# Nanobody variants against a Chamaesiphon translation initiation factor

The target is a translation initiation factor from an unclassified Chamaesiphon.

Target sequence: MYKDKSFHTLKQMNKIAYREFGDEEPDTDETAELPPNQHKLKIEASRKGKGGKTVTIISGFQVSPETLSSLTKALKNQCGSGGAMKDNTIEIQGDHRQKLLEIVTKLGYKAKLSGG

Starting nanobody, numbered sequentially: DVQLVESGGGLVQPGGSLRLSCAASGFTFDDYELGWFRQAPGKEREFIGAINLLINYAYYADSEQGRFTISRDNSKNTLYLQMNSLRPEDTAVYYCAKGKERLSIPRGPSEFDYWGQGTLVTVSS

Structure prediction before any mutation:
């Protein structure tokens, strides 16, 4: 298991029919996740959000649905704003580009502000 | 109140293995990054690794070349450090620490706000 420091070994353990690691159910999501530092996230603001208001959009996630849901909940809480997830993207109401860049970078993701 | 209590330290021979435990209380276990540090006599506190439960990802210092593994048991609010192939240079007091922010991968001691008392690991023949 731990000859490697990476999580790809954890996914190989799913094939052994039982995981002792963590408390997650072993039958899902083993192929959906990249390590955070292998991501290339883009963070942009859109003025064509709900009712013409600004929405901040983070795209480029390659994570399980469970991880994306956890991230969405946490980012909404940190920004004090509403938000949703769609198709490996997270949308947060308002213009939170710099704050979201700081947060995802602190979580180990590679991210850049896009366009303007 | 936040409490972190390390256990499992002791005397072990070179090449041996040891598993340290850190029992956590006083905060929601899954909301924070938890990590392991060590401090050898006369040295600065050294980061070993941490686990971020939000993204279910463990990070290790580059100097820890696959000999140490961080794991957890959420039902017991306990963090573990499995140490294998121990060397005399691993002799240190080992500390469990709680990160200041839930949404961070801290690497230095200043990014952690609560610390356990430590457990001594001595690697000697």
């Amino acid at each position: 298991m731990y000859k490697d420091k990476s999580f790809h070994t954890l996914k190989q353990m799913n094939k052994i029919a039982y995981r002792e690691f963590g408390d997650e159910e072993p039958d899902t999501d083993e192929t959906a996740e990249l390590p955070p530092n292998q991501h290339k996230l883009k963070i942009e603001a859109s003025r064509k959000g709900k009712g013409g208001k600004t929405v901040t959009i983070i795209s480029g996630f390659q994570v399980s649905p469970e991880t994306l849901s956890s991230l969405t909940k946490a980012l909404k809480n940190q920004c004090g704003s509403g938000g949703a997830m769609k198709d490996n993207t997270i949308e947060i109401q308002g213009d939170h580009r710099q704050k979201l860049l700081e947060i995802v970078t602190k979580l180990g993701y590679k991210a850049k502000l896009s366009g303007g | 109140d936040v409490q972190l209590v390390e256990s499992g330290g002791g005397l072990v021979q070179p090449g041996g293995s040891l598993r340290l435990s850190c029992a956590a209380s006083g905060f929601t276990f899954d909301d924070y990054e938890l990590g392991w540090f060590r401090q050898a006599p006369g040295k600065e506190r050294e980061f070993i690794g941490a686990i971020n439960l939000l993204i279910n990802y463990a990070y290790y210092a580059d100097s820890e070349q696959g000999r140490f593994t961080i794991s957890r048991d959420n039902s017991k609010n306990t963090l573990y450090l499995q140490m294998n192939s121990l060397r005399p240079e691993d002799t240190a007091v080992y500390y469990c620490a709680k990160g200041k922010e839930r949404l961070s991968i801290p690497r230095g001691p200043s990014e952690f706000d609560y610390w356990g008392q430590g457990t001594l690991v001595t690697v000697s023949s």

All structures and effects on binding described here are computational predictions, not measurements.

## I55S+Y57L+Y59H

The CDR2 candidate I55S+Y57L+Y59H ranks far worse than its parent sequence, the starting nanobody. In the parent, binder Ile55 lies against target Thr67, Leu71 and Tyr109, and binder Tyr57 against target Pro35 and Pro36, while binder Tyr59 has no steady partner. The candidate cannot be placed reliably, plausibly because both nonpolar patches lose cover.

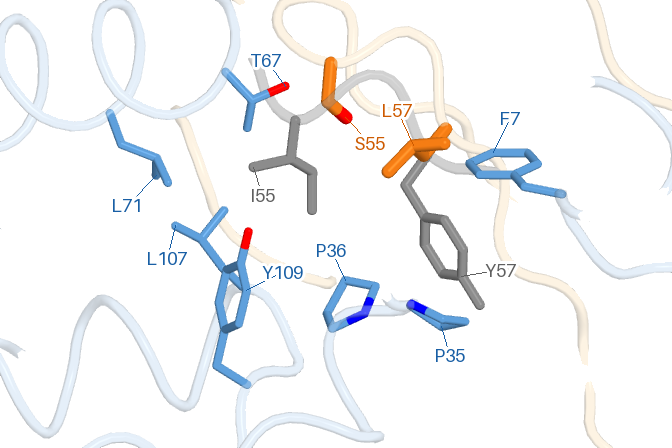
Y57L and I55S on the parent's pose, with old side chains gray, new ones orange and target residues, including Pro35, Pro36 and Leu71, blue. These views use one predicted model apiece and draw its polar contacts as dashes; the text follows the consensus of the predictions, so the two can differ.

## N52Y+Y57T

N52Y+Y57T is predicted to be strongly deleterious. Binder Asn52, which only grazes target Leu107, gains a bulky ring, while position 57 loses the ring that covers the target prolines. Either change could explain why no dependable pose emerges.

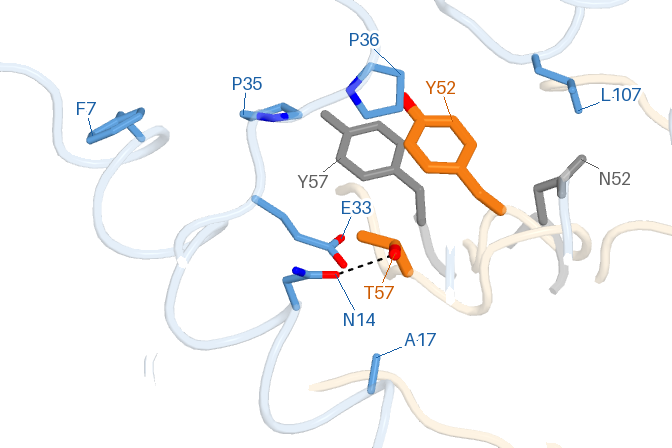
Y57T and N52Y with target Pro35, Pro36 and Leu107.

## L54H+S104G

L54H+S104G ranks far worse and has no trustworthy pose. Binder Leu54 rests on the target helix bearing Ser70, Leu71 and Ala74, where polar histidine may fit poorly. Binder Ser104 only brushes target Lys106 and Leu107, but glycine could loosen CDR3.

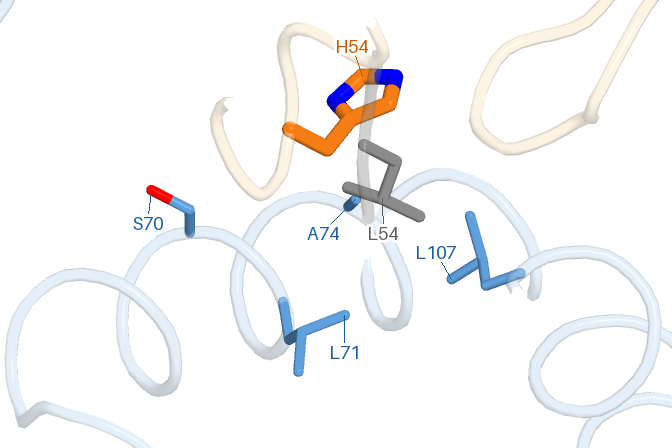
L54H with target Ser70, Leu71 and Ala74.

## L54I+L103F+I105L

L54I+L103F+I105L ranks far better and becomes the parent sequence. In a shifted pose, binder Ile54 still meets target Leu71 and Ala74 and forms a backbone hydrogen bond to Ser70. Binder Phe103 keeps leucine's contacts with target Gln78 and Ile103 and adds Ala74 and Leu107.

Binder Leu105 stays against target Leu107 but loses isoleucine's backbone hydrogen bond with Lys106, and binder Ile55 now reaches target Leu107 too. Better nonpolar packing may explain the gain, though no single mutation can be credited.

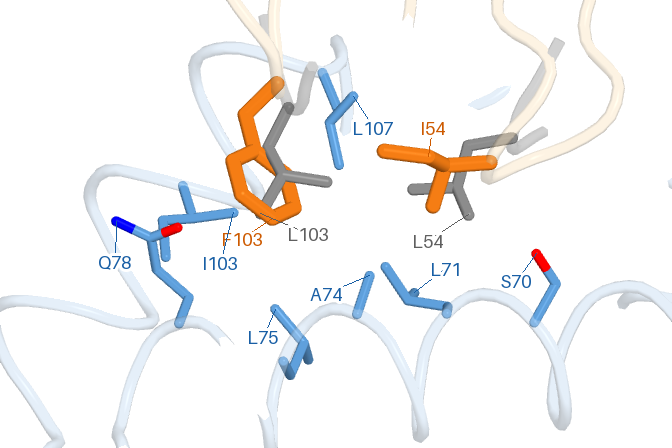
L103F and L54I with target Ser70, Ala74, Gln78 and Leu107.

## R102K+L105I

R102K+L105I is expected to hurt greatly. Binder Arg102 hydrogen-bonds to target Asn77 and Gln78, whereas lysine, lacking the broad guanidinium group, merely skims target Lys106 in an altered pose. Binder Ile105 regains the backbone bond with Lys106, which evidently does not rescue the pair.

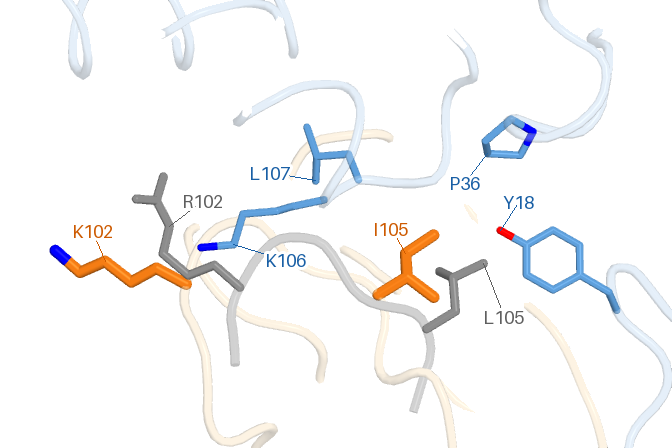
L105I and R102K with target Lys106 and Leu107, the parent overlaid on the new pose.

## N52Y+Y57N+L105V

With N52Y+Y57N+L105V, the nanobody ranks far worse and its placement becomes uncertain. Binder position 52 grows beside target Leu107, while binder positions 57 and 105 offer less nonpolar surface to the target prolines and Leu107, respectively. These effects cannot be separated.

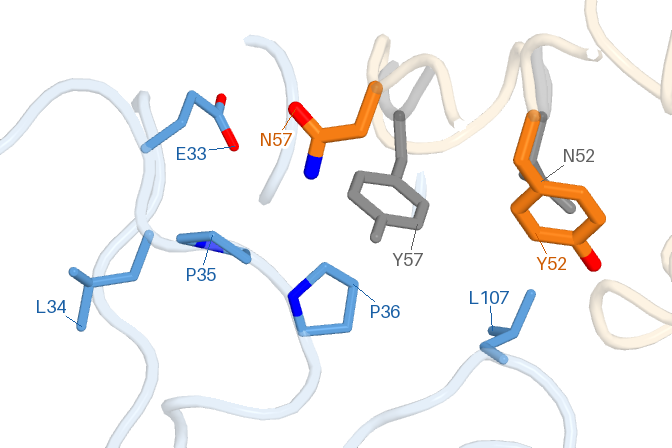
Y57N and N52Y on the parent's pose, with target Pro35, Pro36 and Leu107.

## F103L+S104R+L105V

F103L+S104R+L105V is predicted to be strongly deleterious. Binder Leu103 and Val105 keep their predecessors' packing partners, and valine adds a backbone bond with target Lys106. However, binder Arg104 brings a positive charge close to that lysine, suggesting repulsion. The pose moves, and binder Arg102 loses its hydrogen bond to target Gln78.

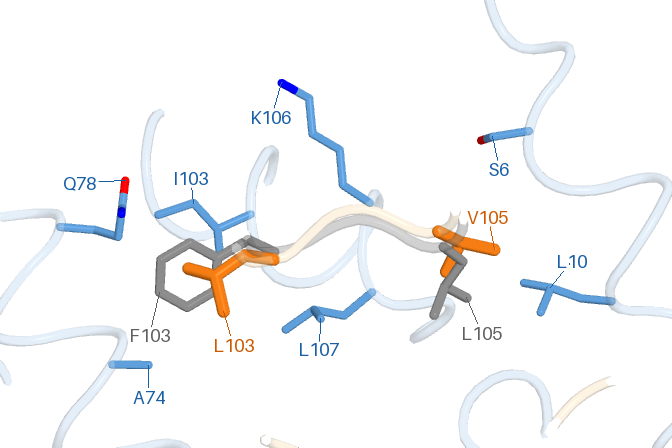
F103L and L105V with target Gln78, Lys106 and Leu107, the parent overlaid on the new pose.

## Y57R+F103L+S104Y

Y57R+F103L+S104Y ranks far worse. A charged side chain replaces the binder ring on target Pro35 and Pro36, binder position 103 shrinks, and position 104 gains bulk near target Lys106. Poorer fit is plausible, but there is no reliable pose to show it.

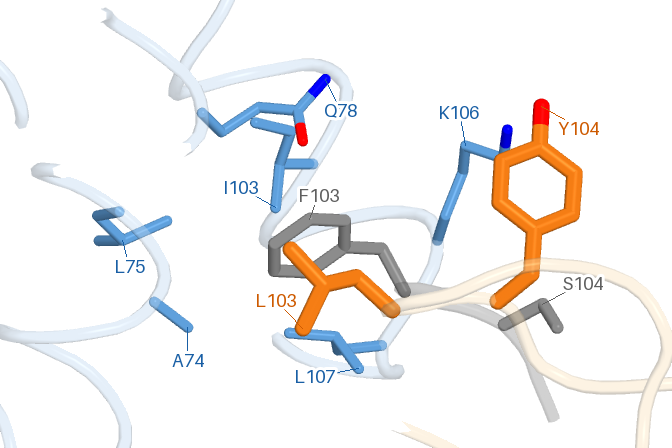
F103L and S104Y on the parent's pose, with target Gln78, Ile103 and Lys106.

## I54L+Y57V+L105I

I54L+Y57V+L105I is expected to hurt substantially. Binder Leu54 still meets the target helix and also reaches target Leu107, and binder Ile105 recovers the backbone bond with target Lys106. Yet in the rearranged complex, binder Val57 finds no lasting contact and binder Ile55 leaves target Leu107. Uncovering the target prolines probably contributes.

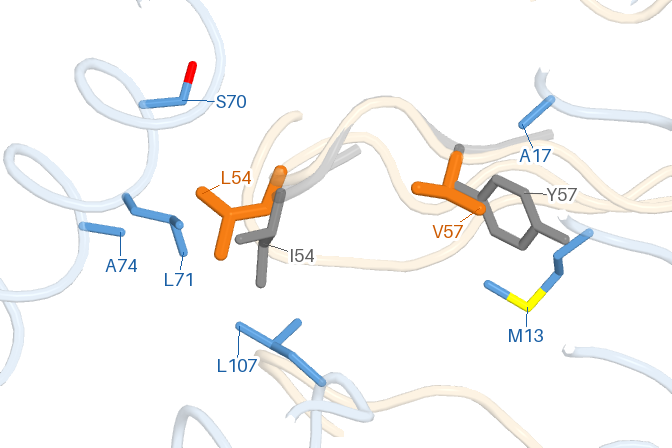
I54L and Y57V with target Ser70, Leu71 and Ala74, the parent overlaid on the new pose.

## Y57F+R102L+F103I

The candidate Y57F+R102L+F103I ranks worse. As the pose shifts, binder Phe57 keeps target Pro36 but loses Pro35, binder Leu102 forfeits the hydrogen bonds to target Asn77 and Gln78, and binder Ile103 loses target Ala74. The retained aromatic ring may be why this setback is milder than others involving position 57.

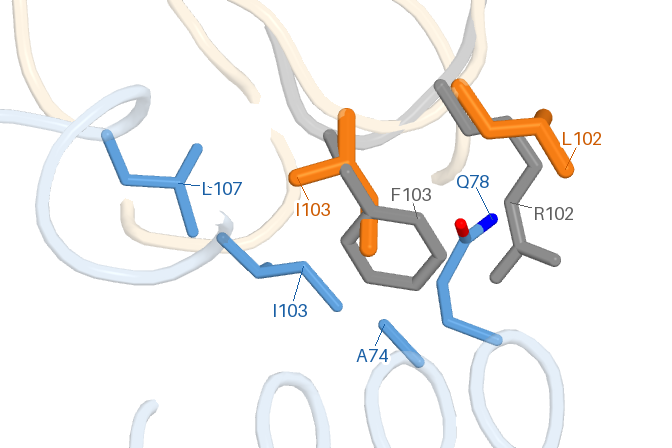
F103I and R102L with target Ala74, Gln78 and Ile103, the parent overlaid on the new pose.

## I55A+F103Y+L105V

I55A+F103Y+L105V is predicted to be highly deleterious, with no convincing pose. Alanine is probably too short to fill binder Ile55's place among target Leu71, Leu107 and Tyr109. Binder Tyr103 also brings a hydroxyl to a largely nonpolar site, and Val105 has less reach than leucine.

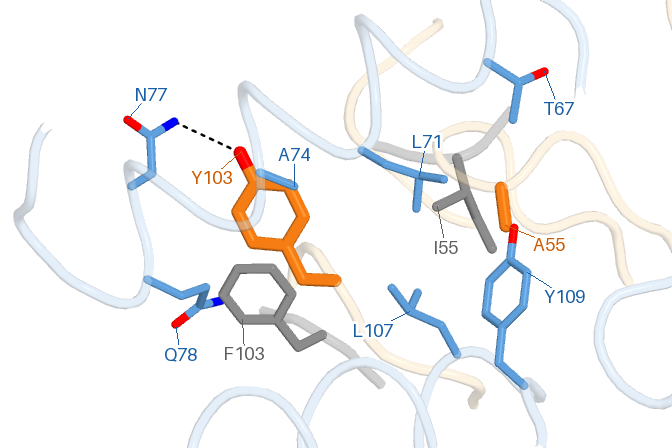
F103Y and I55A with target Leu71, Gln78, Leu107 and Tyr109.

## D30G+G108R

D30G+G108R ranks better and is carried forward. Neither binder position, 30 in CDR1 or 108 in CDR3, touches the target consistently before or after mutation. The pose changes, perhaps through loop shape or the more positive net charge, but direct contacts do not explain the gain.

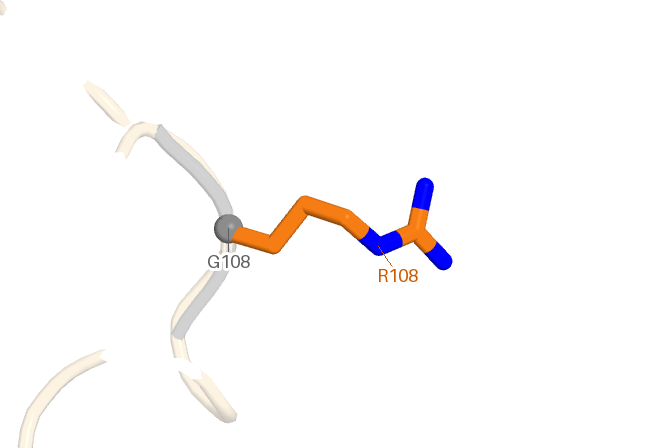
G108R, the parent overlaid on the new pose, with no target residue close enough to draw.

## I55Q+R102Q

Against the new parent sequence, I55Q+R102Q ranks far worse. Binder Gln55 hydrogen-bonds to target Tyr109 and the Leu107 backbone but gives up isoleucine's contact with Leu71. Binder Gln102 only brushes target Gln78, and in the shifted pose binder Ile54 loses its bond to target Ser70. The new hydrogen bonds apparently cannot repay these losses.

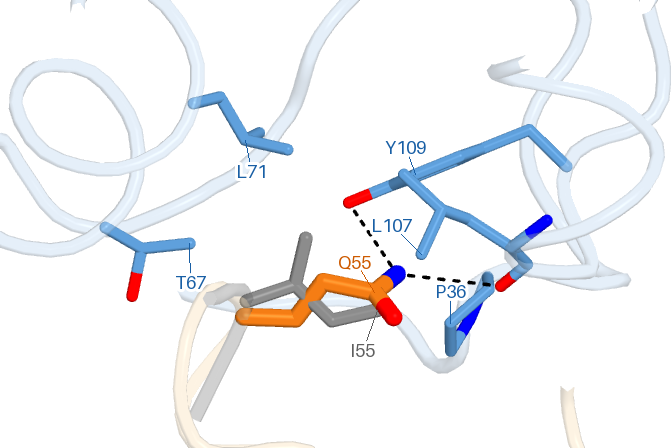
I55Q with target Leu71, Leu107 and Tyr109.

## A58V+L105E

A58V+L105E is expected to hurt severely. Binder position 58 has no stable target contact in either form. Binder Glu105 abandons target Leu107 and scarcely meets Lys106, while the pose moves and the salt bridge between binder Glu101 and target Lys106 disappears. Charge at a hydrophobic contact is the likelier cause.

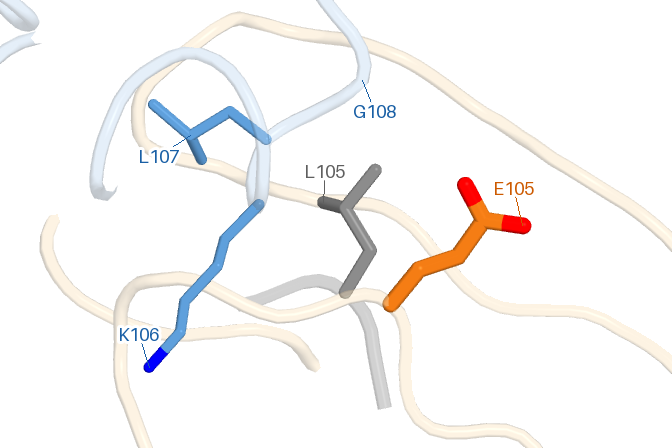
L105E with target Lys106, Leu107 and Gly108.

## E33T+E101D+F103L

E33T+E101D+F103L is predicted to be beneficial and becomes the parent sequence. Binder position 33 remains without a steady partner, the shorter Asp101 preserves the salt bridge to target Lys106, and binder Leu103 keeps target Gln78 and Ile103 while releasing Ala74 and Leu107.

In the adjusted pose, binder Ile54 settles against target Ser70 and binder Leu105 gains a backbone bond with target Lys106, although binder Arg102 loses its bonds to target Asn77 and Gln78. Neither those bonds nor the phenylalanine therefore seems essential.

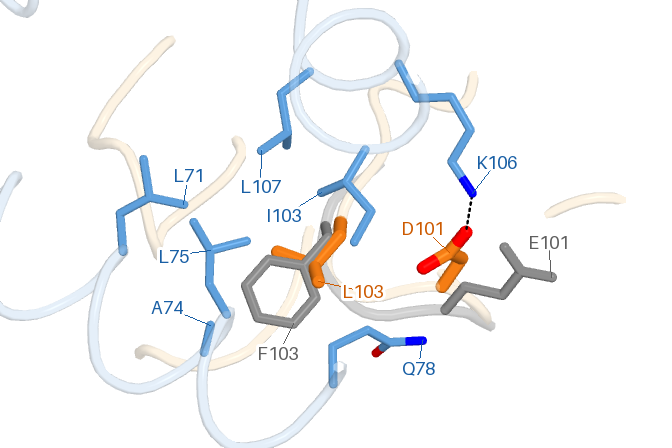
F103L and E101D with target Gln78, Ile103 and Lys106, the parent overlaid on the new pose.

## G30S+S104P+D113E

G30S+S104P+D113E ranks worse and is not kept. Binder positions 30 and 113 make no persistent target contact either way. Binder Ser104 lies against target Lys106, whereas proline meets Leu107 in a shifted pose. Its rigid backbone may suit CDR3 less well.

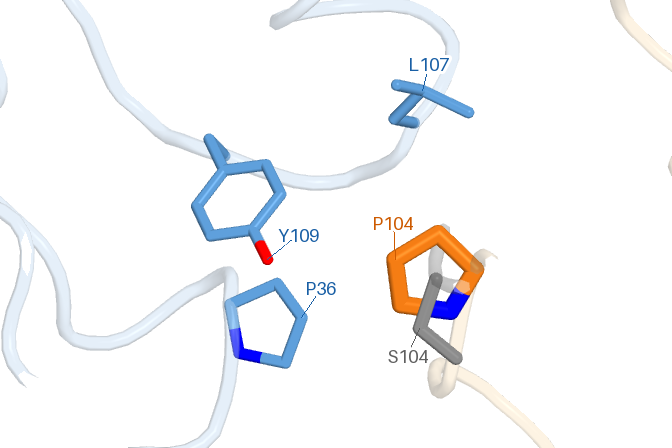
S104P with target Pro36, Leu107 and Tyr109, the parent overlaid on the new pose.

## D30G+E33T+L54I+E101D+I105L+G108R

The best design carries these mutations, with binder position 103 back at leucine. It ranks far better than the starting nanobody, and its interface is predicted with confidence.

Final sequence: DVQLVESGGGLVQPGGSLRLSCAASGFTFGDYTLGWFRQAPGKEREFIGAINLIINYAYYADSEQGRFTISRDNSKNTLYLQMNSLRPEDTAVYYCAKGKDRLSLPRRPSEFDYWGQGTLVTVSS

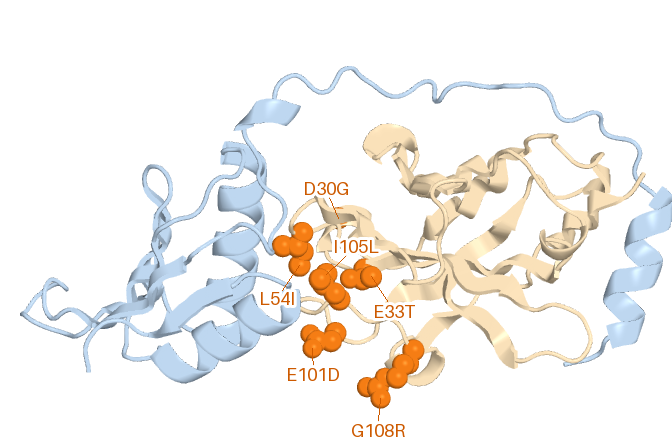
The final complex, with the target pale blue, the binder pale orange and side chains that differ from the start as orange spheres.

## What the target wants from a binder

Because every candidate combines mutations, preferences at single positions are inferences. In CDR2, the predictions favor a nonpolar face: binder Ile54 on target Ser70, Leu71 and Ala74, binder Ile55 among target Leu71, Leu107 and Tyr109, and the ring of binder Tyr57 over target Pro35 and Pro36.

In CDR3, they favor an acidic residue at binder position 101 and a small serine at 104, both beside target Lys106. Leucine or phenylalanine at binder position 103 covers target Gln78 and Ile103, and binder Leu105 covers target Leu107. Binder Arg102 is worth keeping, since every candidate replacing it ranks lower, though its hydrogen bonds do not persist.

The predictions disfavor candidates with small or polar residues at binder position 55, no ring at 57, tyrosine at 52, positive charge at 104 or negative charge at 105. An added hydrogen bond does not by itself signal a better design.